Our target was a bacterial dinitrogenase iron-molybdenum cofactor biosynthesis protein, from a family associated with assembling the metal cofactor of nitrogenase.

Here is the target sequence: MKICITSQGNNLDSEIDPRFGRCKYFIFVDKDGLEFEAIQNPNVEARGGAGIQSGQLVAGREVEAVLTGNVGPNAFETLKAANIDVITGLSGTVKEAIARYKKGEFEVTQGPSVSSKFGLPS

Its site combined a helical surface, presenting I52, Q53, Q56, N74, E77, A81 and A82, with glycine-rich loops carrying R22 and R47.

We started from this 65-residue minibinder: GPEEEALKEDDPPLNPVQRVLHRMFLTAIRAHQAAKKAGLSPATEAFFQAIFRILLRLIEEAADQ

A model of the two together, with the target as the first chain:
Amino acid sequence: MKICITSQGNNLDSEIDPRFGRCKYFIFVDKDGLEFEAIQNPNVEARGGAGIQSGQLVAGREVEAVLTGNVGPNAFETLKAANIDVITGLSGTVKEAIARYKKGEFEVTQGPSVSSKFGLPS
Amino acid sequence: GPEEEALKEDDPPLNPVQRVLHRMFLTAIRAHQAAKKAGLSPATEAFFQAIFRILLRLIEEAADQ
Repeated sequence: MKICITSQGNNLDSEIDPRFGRCKYFIFVDKDGLEFEAIQNPNVEARGGAGIQSGQLVAGREVEAVLTGNVGPNAFETLKAANIDVITGLSGTVKEAIARYKKGEFEVTQGPSVSSKFGLPS
Repeated sequence: GPEEEALKEDDPPLNPVQRVLHRMFLTAIRAHQAAKKAGLSPATEAFFQAIFRILLRLIEEAADQ
């Protein structure tokens, strides 16, 4: 099972791109973190529908989750229709985002509202 | 605030024609997901991919009017 992270560069040390639809790269990572693939986003310059187009691009690669800074409502609905969890509010490096995902240190976005998932055992 | 700004659209708001096309697109995605669970033939997969290409093109063209 794979996850997708939006990135400003083509490797795991790259910074997260806060944009989903018009991010520079999509990085697809095996959940175990051993393999990754970086794809330059063809939709950066799209006249319209970048969020929808990028959503379909990611949906075609059968990922379980997208990790990004921000997501627009059209992109969000596309990803949800494809049964992909959306995780927003991330910054730092792609590698750091993967580590946070593996530890469960995230909140799945339910649209404009945010719920806490970090009421963990202490 | 940063969170509200962060959830802004990647694209302009959809006009009424685009909204209809987008709903058709979402329906097609859901049907494709259901069909994948039941086992797709290569021909059926190609059919869904053609539908996605057509609907995405129409959504983009409807923005230009």

The binder laid its second and third helices against the target's helices, while its first helix and the following loop approached the target's loops. Every structure and binding outcome here was computed rather than measured.

The first design carried L56K, and its predicted affinity stood about level with the start. The binder's leucine had rested against the target's I52, Q53 and Q56. Lysine gave up I52 but kept Q53 and hydrogen-bonded to Q56, while the binder's H22 and L26 picked up the target's T78. Gains and losses may have cancelled, and the starting design remained the current lead.

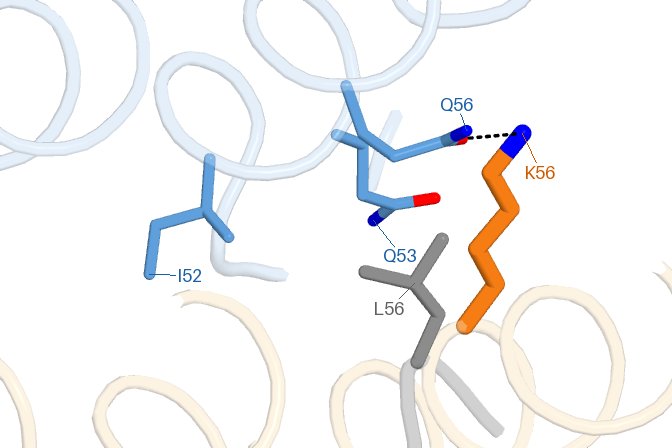
L56K beside target I52, Q53 and Q56, with the old side chain gray, the new one orange and target residues blue. These views use one predicted model apiece and draw its polar contacts as dashes; the description keeps to bonds found in a majority of the models.

Next came K8N, which probably left the binder holding the target more tightly. Neither lysine nor asparagine at this first-helix position made steady contact with the target, so the contacts did not explain the gain. This design became the current lead.

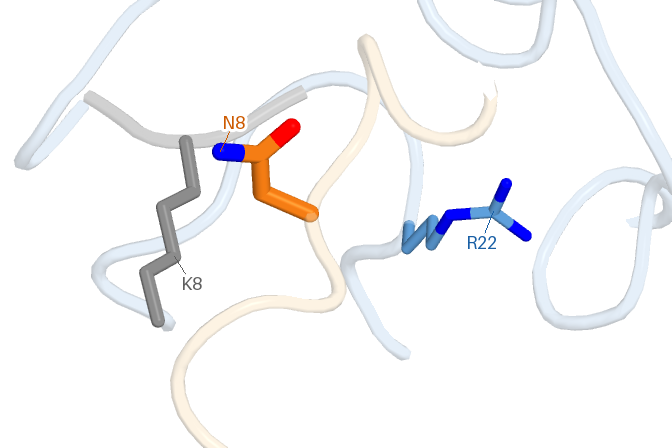
K8N near target R22, with the old binder overlaid on the new pose.

We then modified the third helix through F52T, and predicted affinity fell. The binder's phenylalanine had lain against the target's Q56, which threonine only grazed. A broad ring can cover a glutamine side chain in a way that a short, branched residue cannot, and a new contact between binder F25 and target T78 apparently did not compensate. We kept phenylalanine.

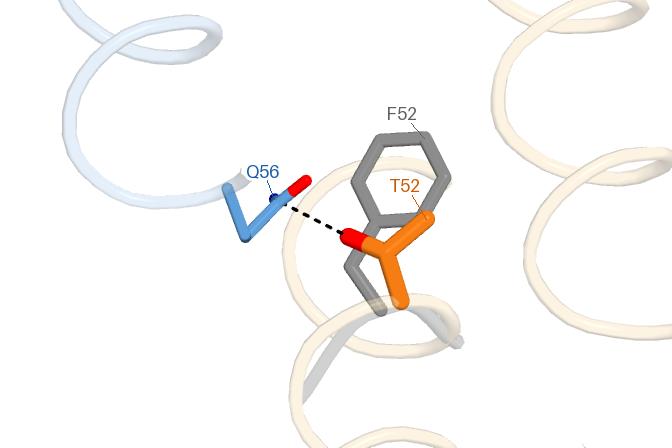
F52T beside target Q56.

The E60T variant, all told, was predicted to bind more weakly. In the current lead, this glutamate leaned on the target's Q53, and threonine made a hydrogen bond there instead. Losing a negative charge near the target's R47 may have cost more than that bond returned, and the mutation was dropped.

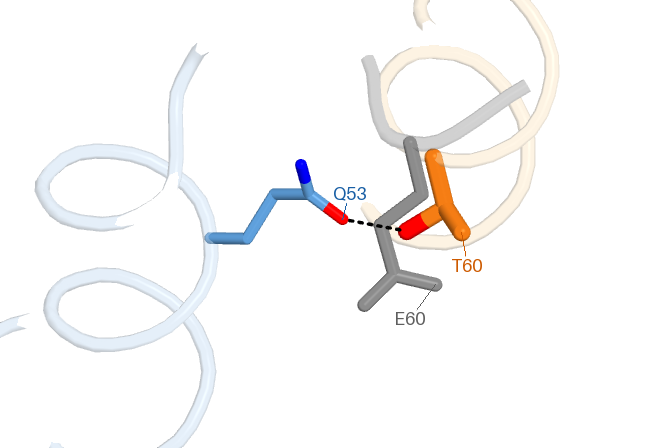
E60T beside target Q53, with the old binder overlaid on the new pose.

After L26K+I29A+R30L, computed affinity stood far below that of the current lead. In the binder's second helix, K26 kept the target's E77 and added A81, and L30 still met A81. But A29 lost most of isoleucine's coverage of A81 and A82, and binder F25 left target I52. Thinner hydrophobic packing was a plausible cause, though no single mutation could be blamed. None was retained.

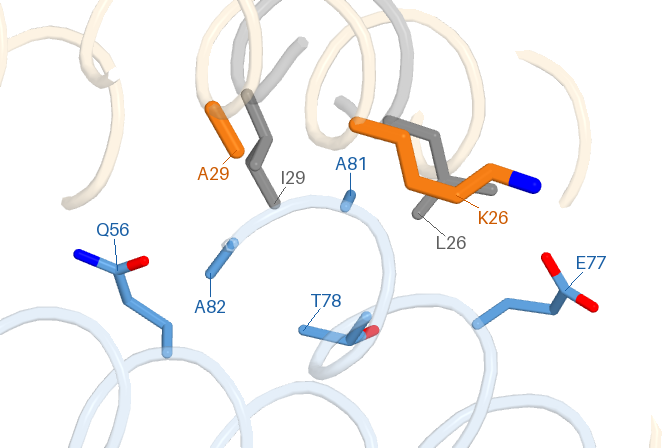
L26K and I29A with target Q56, E77, T78, A81 and A82.

With L14A, the binder probably held the target much less tightly. From the binder's loop, leucine had reached the target's I52 and N74, whereas alanine made no steady contact. That suggested an important hydrophobic anchor, in a place a methyl group could not fill. Leucine stayed.

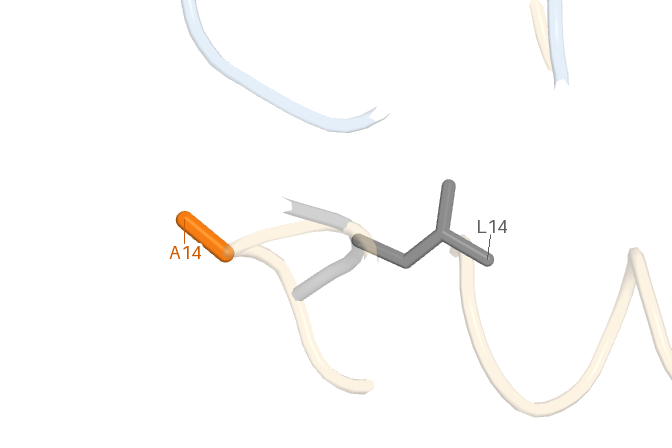
L14A, with the old binder overlaid on the new pose and no target residue close enough to draw.

We returned to the third helix with L56M, and modelled affinity dropped. The binder's leucine had touched the target's Q53 and Q56, but methionine kept only Q56. Since lysine had held both and been tolerated, contact with both glutamines may have mattered more than hydrophobicity alone. The current lead was unchanged.

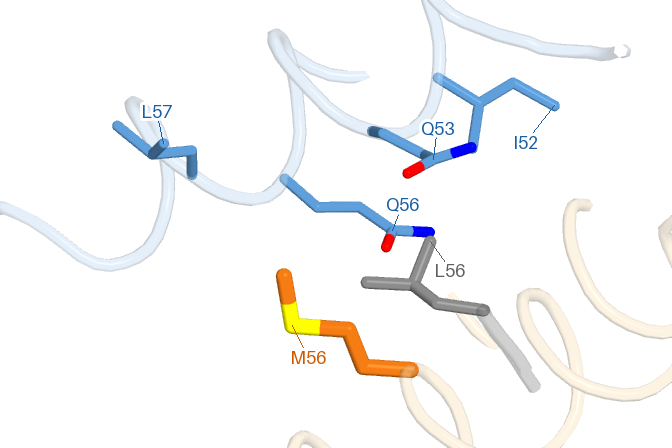
L56M among target I52, Q53, Q56 and L57.

On balance, the H22F design was predicted to bind more strongly. Phenylalanine kept histidine's contacts with the target's I52 and N74 and extended to E77. Elsewhere, binder D11 gained a hydrogen bond to the backbone of target G49, while binder Q33 and I59 lost their links to N83 and I52. A larger, less polar ring likely suited burial beside the target's isoleucine. This became the current lead.

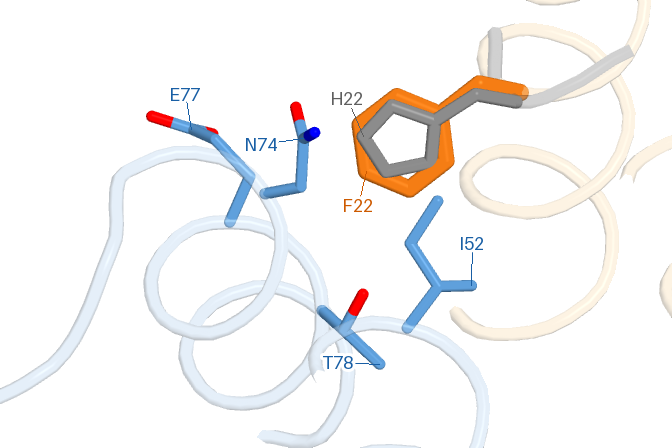
H22F among target I52, N74, E77 and T78.

Following L7R+E9R+F25L, predicted affinity stood above that of the current lead. The binder's R7 made no steady contact, and position 9 traded packing on the target's R19 for a glancing touch of R22. L25 only brushed the target's I52, where phenylalanine had covered I52, Q56 and T78.

The pose also shifted, taking binder D11 from the target's G49 and A50 to G72 and N74, with a hydrogen bond to the N74 backbone. The new seating may have helped, but no mutation could be credited alone. All three went forward in the current lead.

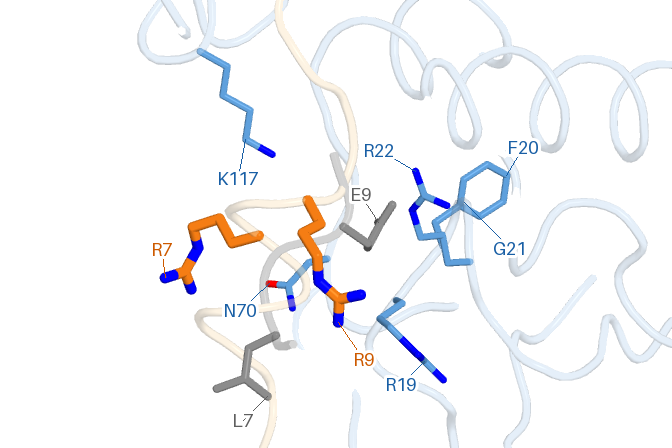
E9R and L7R near target R19, F20, G21 and R22.

The mutation D10K probably left binding about as tight as before. The binder's aspartate had skimmed the target's F20, G21 and G51, and lysine merely skimmed R22. The pose moved and binder D11 lost G72 and N74, hinting that those contacts were not essential. We stayed with the current lead.

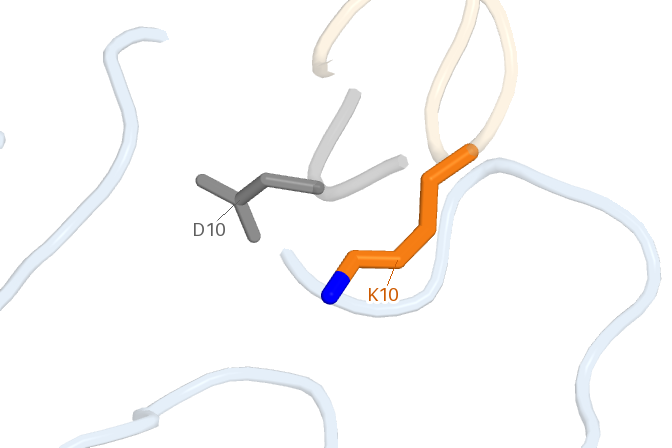
D10K, with the old binder overlaid on the new pose and no target residue close enough to draw.

When the second helix was modified through L26H, computed affinity fell sharply. Histidine kept leucine's contact with the target's E77 and added A81, but binder L56 and E60 lost hydrogen bonds to target Q53 and R47. Perhaps the rigid, polar ring fitted poorly enough to disturb the neighboring helix. Leucine was retained.

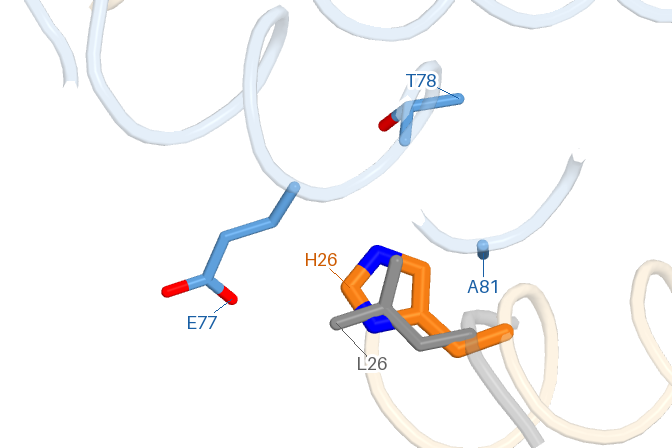
L26H beside target E77, T78 and A81.

Taken together, R7F+D10E+F52L gave a design predicted to bind more weakly. The binder's F7 made no steady contact, E10 settled against the target's R19 and R22, and L52 still met the target's Q56. Losing the ring at binder position 52 echoed F52T, but the contacts gave no clear explanation, and we set the design aside.

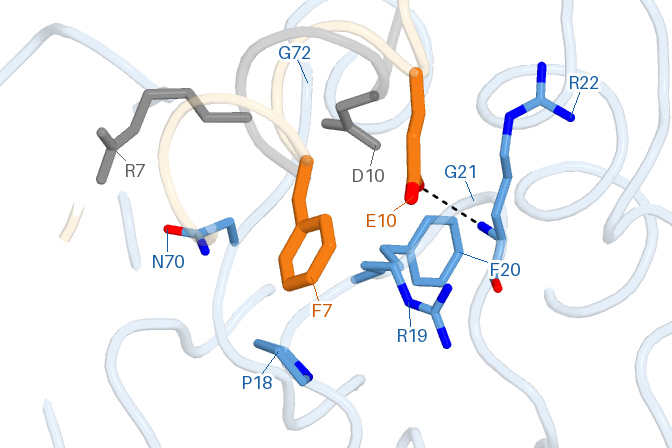
D10E and R7F near target R19, F20, G21 and R22.

Modelled affinity after D11N+P13A+E60F stood below that of the current lead. The binder's D11 had hydrogen-bonded to the backbone of target N74 and A75, whereas asparagine simply rested on P73. Position 13 made no steady contact either way.

The binder's F60 lay against the target's G48, G49 and Q53 but gave up the bond to R47's backbone. Binder D64 also lost its salt bridge to R47, and L56 and I59 lost contacts too. Removing these acids may have loosened both regions, though their effects could not be separated. Nothing was carried forward.

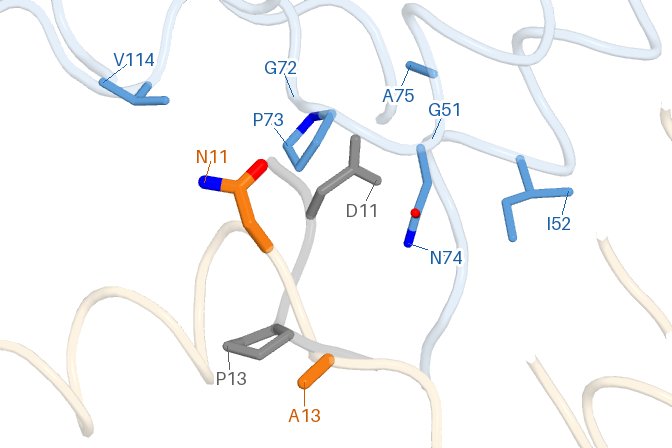
D11N and P13A near target G72, P73, N74 and A75.

The combination F22V+L26M+F52Y probably left the binder holding on far less tightly. Its V22 kept only the target's I52, losing N74 and E77, while M26 met E77 and T78 and Y52 stayed on Q56. Binder L14, L56 and I59 all came away from the target's I52. I would suspect the shrinkage at position 22, although it was not tested alone. The current lead stood.

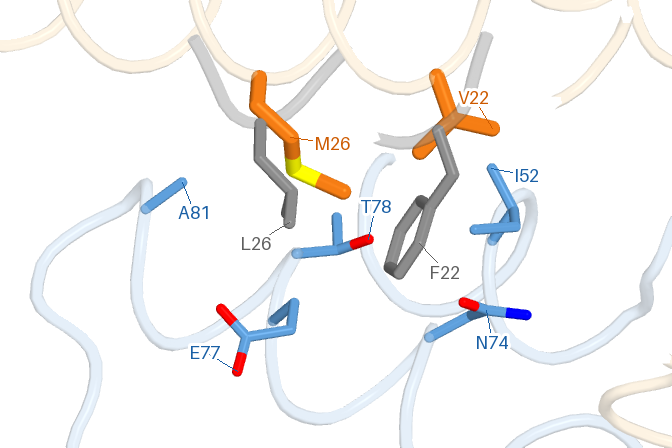
L26M and F22V among target I52, N74, E77, T78 and A81.

We next modified the binder through I29T+R30D+Q33Y, and its predicted affinity declined. Its T29 and Y33 kept their packing on the target's alanines and added hydrogen bonds to Q56 and N83, respectively. However, D30 hardly reached A81, and binder I59 and E60 lost I52 and R47. Exposed hydrogen bonds compete with water and may not have repaid those losses. We kept none of these mutations.

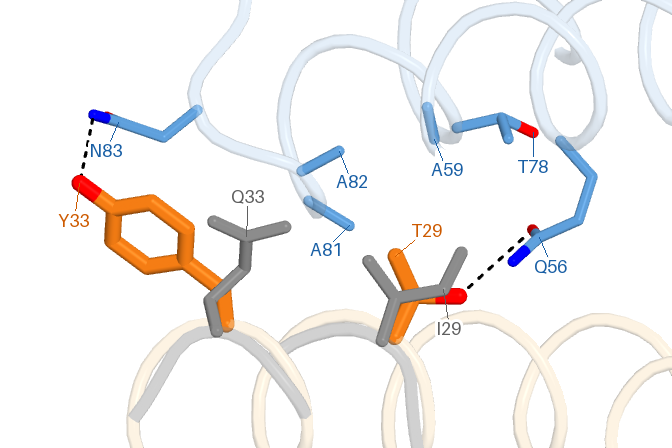
I29T and Q33Y near target Q56, A81, A82 and N83.

Overall, the L14F+R19N+R30A variant was expected to bind much more weakly. The binder's F14 still met the target's I52 and N74, and its position 19 had no steady contact before or after. A30 nearly lost the target's A81, and binder L56 and E60 lost their hydrogen bonds. Crowding by the ring or reduced reach at position 30 could have contributed, and the design was discarded.

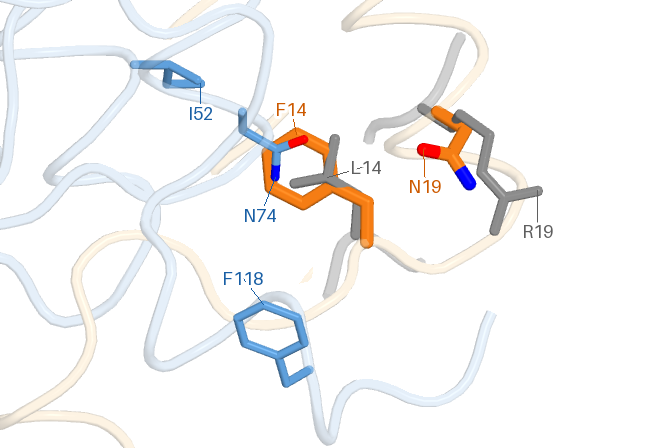
L14F and R19N near target I52, N74 and F118.

With E3G+A34E+E60D, computed affinity stood roughly level with the current lead. Binder positions 3 and 34 made no steady contact in either form. The shorter D60 lost the bond to the target's R47 backbone and only grazed R47, G48 and Q53. Unlike threonine or phenylalanine it preserved the negative charge, which may explain the tolerance. The current lead stayed in place.

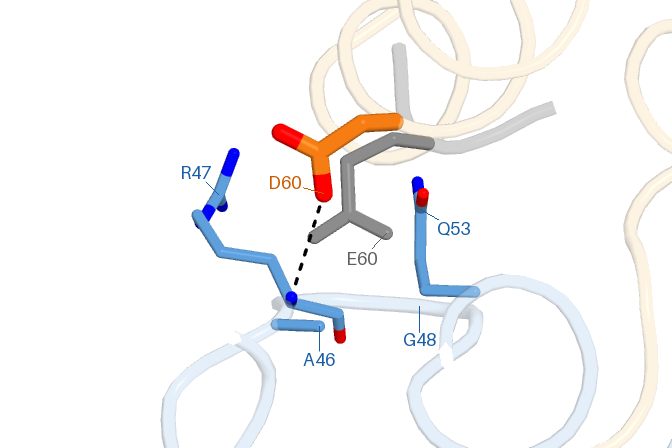
E60D beside target A46, R47, G48 and Q53.

The D10P+P12G+P13E design probably bound about as tightly as the current lead. Binder positions 10 and 12 had touched the target only lightly and now touched it less, while position 13 remained without steady contact. As with D10K, the pose shifted and binder D11 left the target's G72 and N74 at no evident cost. These mutations were not adopted.

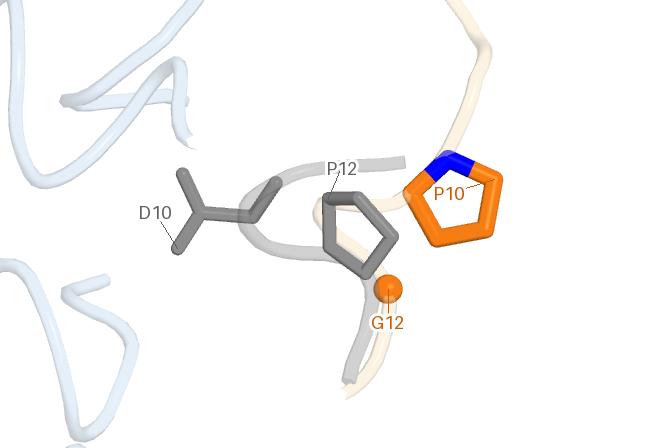
D10P and P12G, with the old binder overlaid on the new pose and no target residue close enough to draw.

The best design overall therefore carried L7R+K8N+E9R+H22F+F25L. It was predicted to bind far more strongly than the start, with a confidently modelled interface.

Here is its sequence: GPEEEARNRDDPPLNPVQRVLFRMLLTAIRAHQAAKKAGLSPATEAFFQAIFRILLRLIEEAADQ

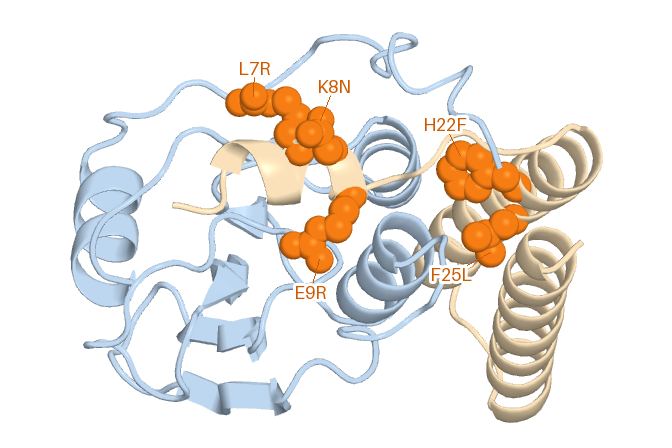
The final complex, with the target pale blue, the binder pale orange and side chains that differ from the start shown as orange spheres.

So what did this target want? The predictions favored hydrophobic cover over its I52 and N74, supplied by the binder's L14 and F22, with I59 alongside. They favored leucine at binder position 26 against the target's E77 and, less certainly, I29 and a long residue at position 30 over its A81 and A82. On the binder's third helix, they preferred phenylalanine at 52 against the target's Q56, leucine or lysine at 56 to span Q53 and Q56, and acids at 60 and probably 64 near R47.

The binder's D11 could engage the target's backbone, but its exact seating seemed negotiable, and positions 10, 12 and 13 tolerated change. The predictions argued against shrinking the hydrophobic anchors, putting histidine at binder position 26, removing the charge at 60, or trading close packing for extra surface hydrogen bonds.